Target, the CipC-like antibiotic response protein: MGWFDSNEDNYKRVYENDQFDEHKASLGHEVLAGGAAFAGFKAFEDHQRSEGKPVSHQFAKELLAGFAGAEVDRLAETKGEDWFDREKTKRHAERQAEQMYDEHYVNNQGADQYDPNQYGRPEHFERRDFDQRRW

Starting design, a 63-residue minibinder: MTEEEILKIFEEFRAFKDDGFRLIGKLAKIVGKNNPNIIKARKDHHNLTESKFAVLLDLQKRV

This is the structural model for those sequences.
Amino acid sequence: MGWFDSNEDNYKRVYENDQFDEHKASLGHEVLAGGAAFAGFKAFEDHQRSEGKPVSHQFAKELLAGFAGAEVDRLAETKGEDWFDREKTKRHAERQAEQMYDEHYVNNQGADQYDPNQYGRPEHFERRDFDQRRW
Amino acid sequence: MTEEEILKIFEEFRAFKDDGFRLIGKLAKIVGKNNPNIIKARKDHHNLTESKFAVLLDLQKRV
Repeated sequence: MGWFDSNEDNYKRVYENDQFDEHKASLGHEVLAGGAAFAGFKAFEDHQRSEGKPVSHQFAKELLAGFAGAEVDRLAETKGEDWFDREKTKRHAERQAEQMYDEHYVNNQGADQYDPNQYGRPEHFERRDFDQRRW
Repeated sequence: MTEEEILKIFEEFRAFKDDGFRLIGKLAKIVGKNNPNIIKARKDHHNLTESKFAVLLDLQKRV
């Protein structure tokens, strides 16, 4: 229930923070992992919805883990940093992305497979965060 | 190809990626994270795994 809310906040603290270099010492592995999981989930959704065909949950989760891990790798390259444990952060990001997937598609939607033609991305969660006004 | 066959390849890819990071990490603890060869090894491993992941993404078109 809080996975999308928490990780979108973490994403903003990591990716949309112009003062990142001044604040990075205050960021823990969980914040980095959550931000990367959120960013990876968005990349997964963008890619898979461009493909447009259903896949099993197991297949979708493997792809999602790949996108989440790639975001941690991107953080290491762009922020240049030993200030966080890349491998621990990556494992946490992959697990958190899987939790976000289960929260939305398995638990809330009751889907038996990932199907971009039947189920929307987490829109009510994303719309609430991007749009302070009511939809 | 079947989803099961592709998933086995994805599992091999994840193992390759994790093993590479683990080995580089062990070496970094010995010689230091700021050693230029460690920095290069991490960059090279990332670039290779990104390229392989792009190929893996294309495999889903064969399901």

The binder lays two helices across a mostly helical site. The target's F59, L63, G66 and F67 form a nonpolar patch, bordered by H47, Q48, S56 and E62. Beyond it lies a charged region that includes D73, R74, E77, R86 and K90. All structures here are models, and computation rather than measurement decides whether a substitution strengthens binding, weakens it or leaves it alone. The starting design is the current lead until a variant outranks it.

What does I6L, in the binder's first helix, do?

Prediction: The substitution is predicted to be harmless but no help, and it is not kept. Isoleucine and leucine both rest against the target's F59, and these similarly sized nonpolar side chains appear interchangeable here.

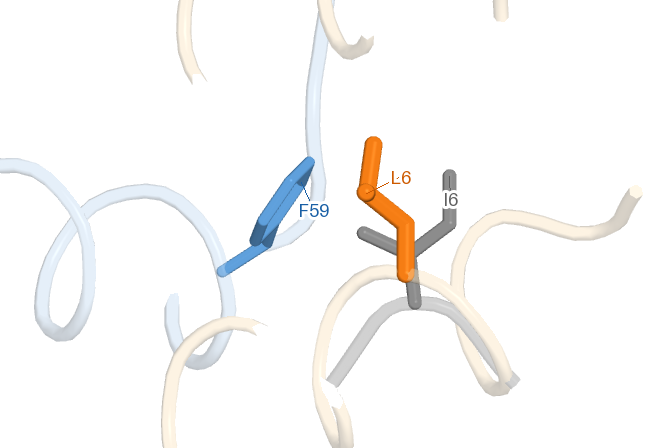
I6L beside the target's F59, with the old side chain in gray, the new one in orange and the target's residues in blue. These views use one predicted model apiece and draw its polar contacts as dashes; the text counts only contacts that most of the models share.

How does L57W, in the second helix, fare?

Prediction: The calculation strongly disfavors it. The binder's L57 fits against the target's H47 and F67, whereas the variant cannot be placed reliably. Tryptophan may be too bulky for that space.

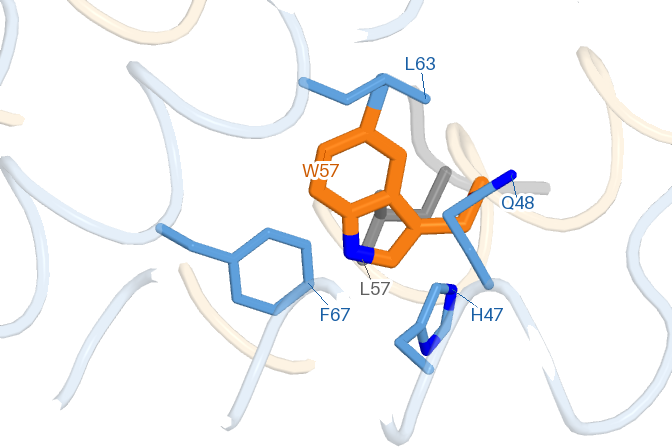
L57W with the target's H47, Q48, L63 and F67.

What follows from E3I, near the start of the first helix?

Prediction: This variant is disfavored. The binder's E3 lies against the target's F59 and hydrogen-bonds to both the side chain and backbone of S56. An isoleucine side chain cannot form such bonds, but with no dependable model of the complex, the cause stays uncertain.

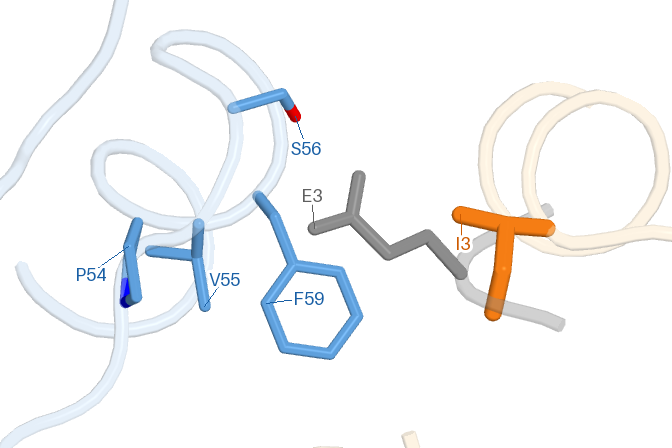
E3I with the target's P54, V55, S56 and F59.

How does the calculation treat R14Y, in the first helix?

Prediction: It is expected to be harmful. The binder's R14 forms a salt bridge with the target's E62, which uncharged tyrosine cannot replace. Losing a positive charge there is a plausible cause, although the variant's own contacts are unresolved.

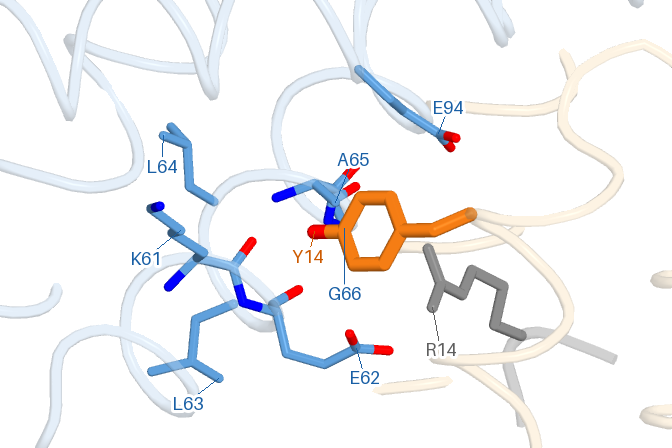
R14Y laid onto the earlier design's pose, near target residues including E62, A65, G66 and E94.

What is the effect of F53L, in the second helix?

Prediction: The calculation disfavors it. The binder's F53 covers the target's G66 and F67, while the variant has no clear binding position. Glycine leaves room for a broad ring, and leucine probably fills that room less well.

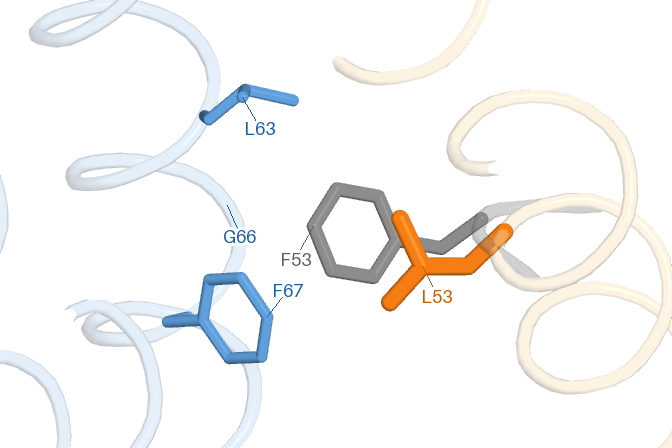
F53L with the target's L63, G66 and F67.

Back at binder position 3, what does E3H do?

Prediction: Histidine is predicted to be harmful, so the starting design remains the current lead. The model is too uncertain to show what replaces glutamate's contacts with the target's S56 and F59. Being able to hydrogen-bond is apparently not enough here.

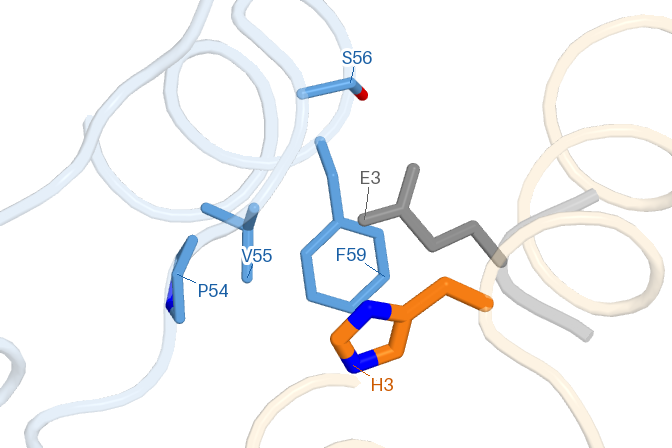
E3H with the target's P54, V55, S56 and F59.

What happens when E11R reverses a charge in the first helix?

Prediction: The variant is strongly favored and becomes the current lead. Glutamate only grazes the target's Q58, but arginine forms a salt bridge with its E62. Placing a positive rather than a negative charge near that acid likely explains the gain. Elsewhere, the binder's K17 gains a salt bridge to the target's D73, and its R42 and L57 meet the target's E77 and L63, respectively.

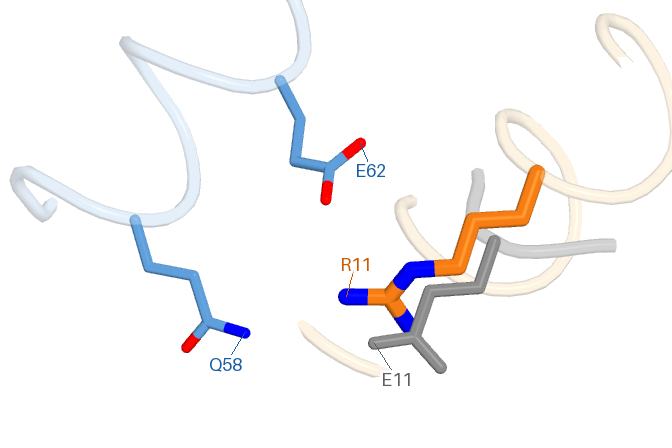
E11R with the target's Q58 and E62.

With R11 in place, how does H46F in the second helix compare?

Prediction: It is predicted to be helpful and is carried forward. In the current lead, histidine touches the target's R74 and E77; phenylalanine touches both and D73 too. Charged side chains have nonpolar carbon stems, which may offer the ring a good seat. The binder's R42 also picks up contact with the target's E81.

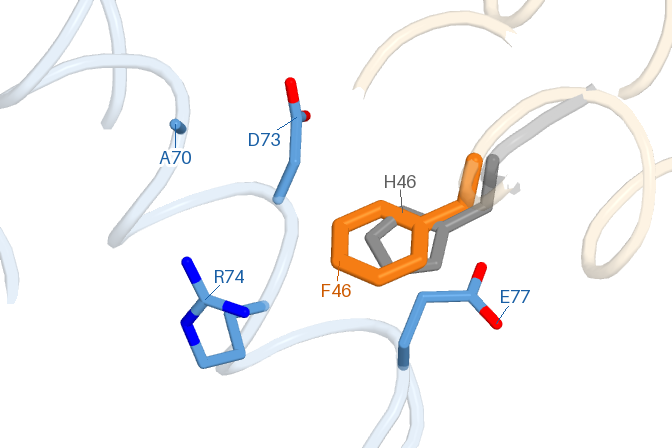
H46F with the target's A70, D73, R74 and E77.

What does K43E, a charge reversal in the second helix, do?

Prediction: The calculation is about neutral on it, and K43 stays. Either side chain merely brushes the target's E77, suggesting a peripheral position. Other binder residues gain contacts with the target's W135 and lose some with E51, K53 and E81, to little net effect.

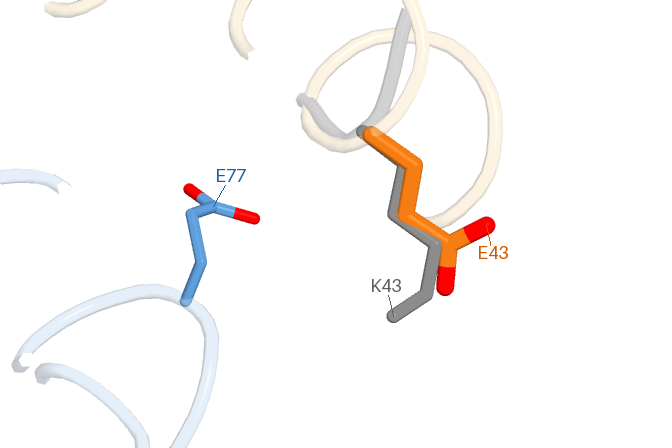
K43E beside the target's E77.

How does K61R, near the end of the second helix, fare?

Prediction: It is predicted to make little difference and is not adopted. Both side chains form a salt bridge with the target's E51, and arginine's added packing against that residue brings no evident benefit.

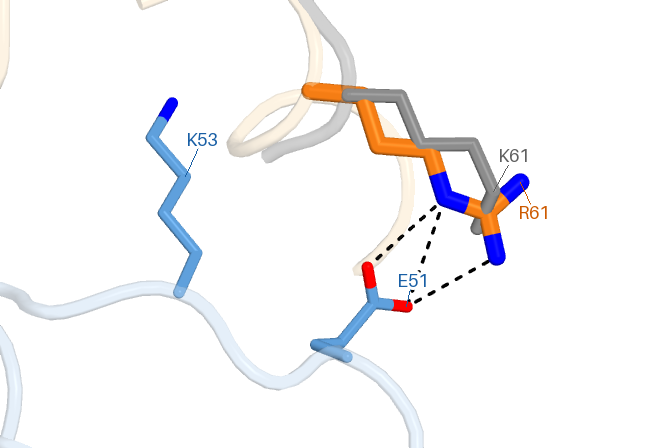
K61R with the target's E51 and K53.

What comes of I6Y, in the first helix?

Prediction: The calculation favors this variant, which becomes the current lead. Isoleucine reaches only the target's F59, while tyrosine spans F59 and L63, so wider coverage of the nonpolar patch may contribute. Other contacts change too: the binder's V63 meets F59, and its R14 trades the salt bridge with the target's E62 for contact with A65.

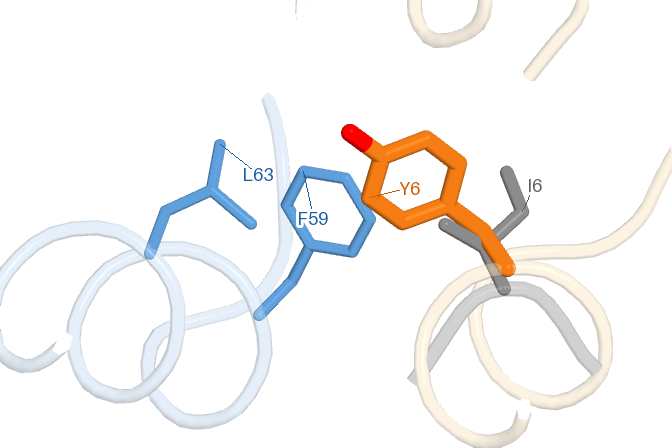
I6Y with the target's F59 and L63.

What is the effect of F46R, facing the target's charged region?

Prediction: Arginine is disfavored, and F46 stays. The ring lies across the target's D73, R74 and E77, but arginine retains only E77. The salt bridge from the binder's E50 to R74 also disappears, though its R42 gains one with E77. Packing seems to count for more here than a charge matching the nearby acids.

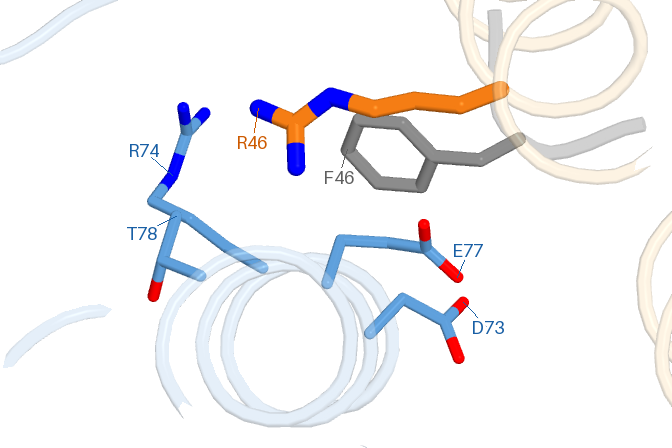
F46R with the target's D73, R74, E77 and T78.

How does F10K, in the first helix, compare with the current lead?

Prediction: It is predicted to be very harmful. The binder's F10 sits on the target's E62, L63 and G66. Lysine keeps the first two contacts and hydrogen-bonds to the E62 backbone, but loses G66. That bond probably cannot repay the cost of exchanging a ring for a charge on a largely nonpolar surface.

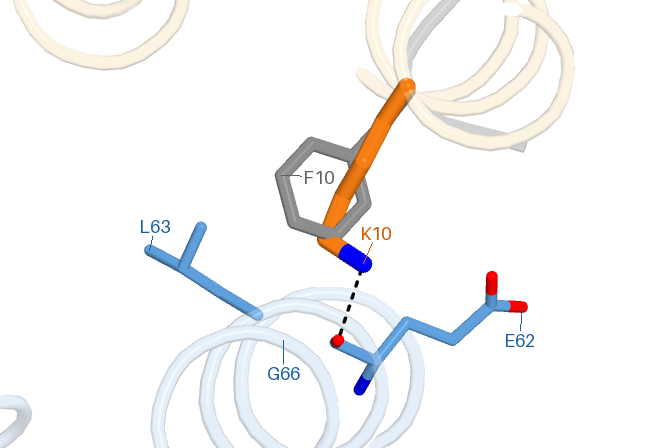
F10K with the target's E62, L63 and G66.

What does Q60A, late in the second helix, do?

Prediction: Alanine is strongly disfavored by the calculation. The binder's Q60 hydrogen-bonds to the target's H47 and Q48 and leans on F59. No trustworthy arrangement emerges for the variant, and a methyl group is presumably too short for either role.

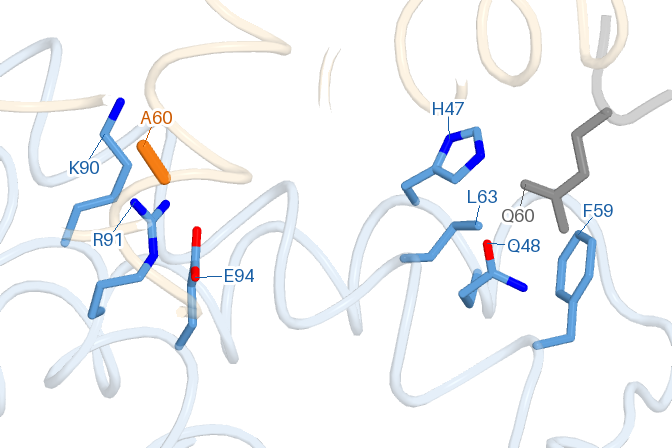
Q60A laid onto the earlier design's pose, with target residues including H47, Q48, F59 and L63.

And how does Q60L fare?

Prediction: Leucine is predicted to be harmless, though without a gain it is not kept. Glutamine's hydrogen bonds go, but leucine nestles against the target's F59 and L63, and its backbone bonds to K53. Together with Q60A, this suggests that the position needs enough bulk to reach the target, and that nonpolar packing can stand in for polar bonds.

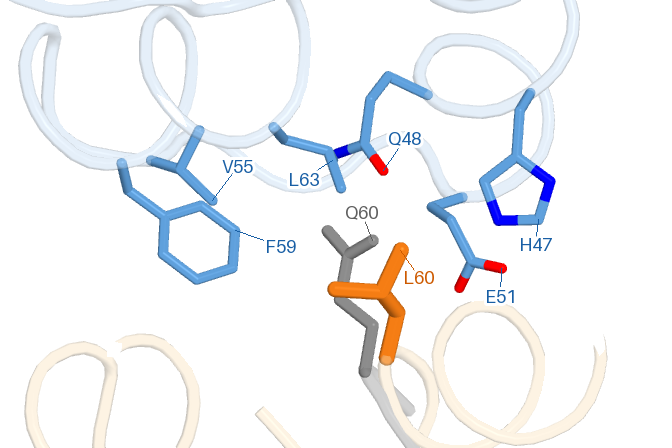
Q60L with the target's H47, Q48, E51, V55, F59 and L63.

What follows from R42I, in the second helix?

Prediction: The calculation finds it very harmful. The binder's R42 lies along the target's E77 and E81 and forms a salt bridge with E81. Isoleucine makes no lasting contact, and the binder shifts: its K17 and D18 lose salt bridges to the target's D73 and K90, while its D19 gains one to R86. The long, charged arginine may hold this end of the interface in register.

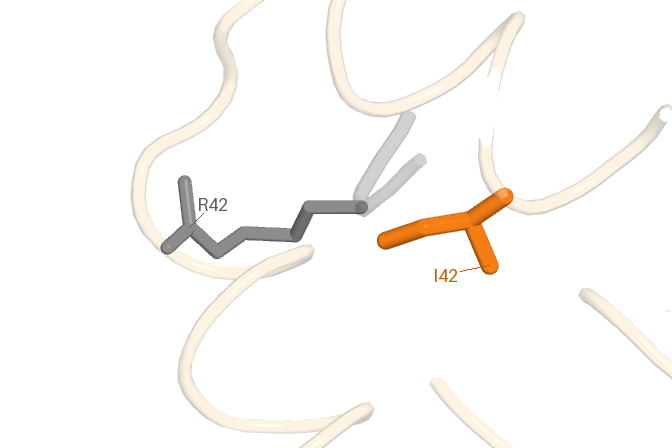
R42I with the old binder laid onto the new pose and no target residue close enough to be drawn.

How does the calculation treat E3P, at the start of the first helix?

Prediction: It is neither favored nor disfavored, and E3 stays. Proline keeps contact with the target's F59 but gives up both hydrogen bonds to S56, so their loss alone cannot explain E3I and E3H. One possibility is that glutamate and proline both suit the first turn of a helix better than isoleucine or histidine do.

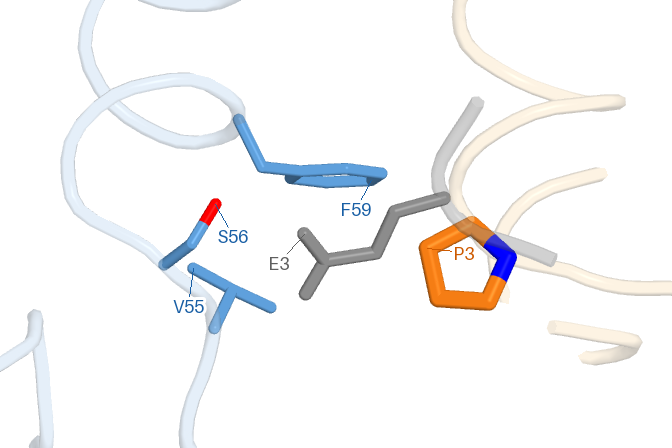
E3P with the target's V55, S56 and F59.

The best design overall carries I6Y, E11R and H46F, has a confidently modelled interface, and is strongly favored over the start: MTEEEYLKIFREFRAFKDDGFRLIGKLAKIVGKNNPNIIKARKDHFNLTESKFAVLLDLQKRV

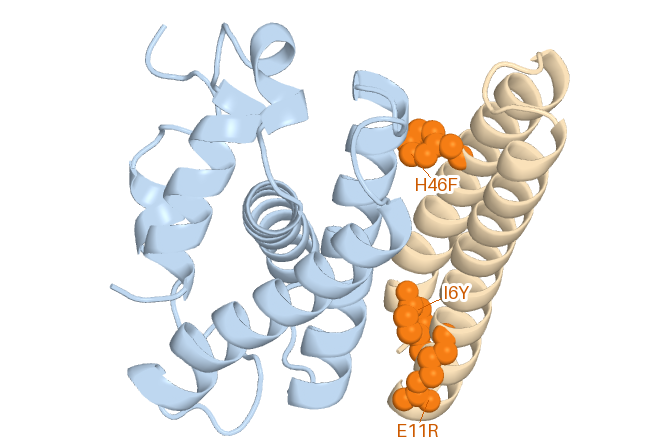
The whole final complex, with the target in pale blue, the binder in pale orange and the side chains that differ from the start as orange spheres.

The predictions favor a binder that covers the target's nonpolar patch with well-fitted side chains: aromatic rings at binder positions 6, 10 and 53, and leucine at 57. They disfavor lysine at 10, shrinking 53 to leucine and enlarging 57 to tryptophan. Position 60 accepts glutamine or leucine, but alanine appears too small.

Around that patch, the predictions favor arginine at binder position 11, facing the target's E62, and at 42, facing E77 and E81, where isoleucine is costly. Arginine is also preferred to tyrosine at 14. Charged surroundings do not always call for a charge, however: position 46 does better with phenylalanine across the target's D73, R74 and E77 than with histidine or arginine.

The edges allow more freedom in the calculation. Binder position 43 takes lysine or glutamate, and 61 takes lysine or arginine. Position 3 takes glutamate or proline, with isoleucine and histidine best avoided.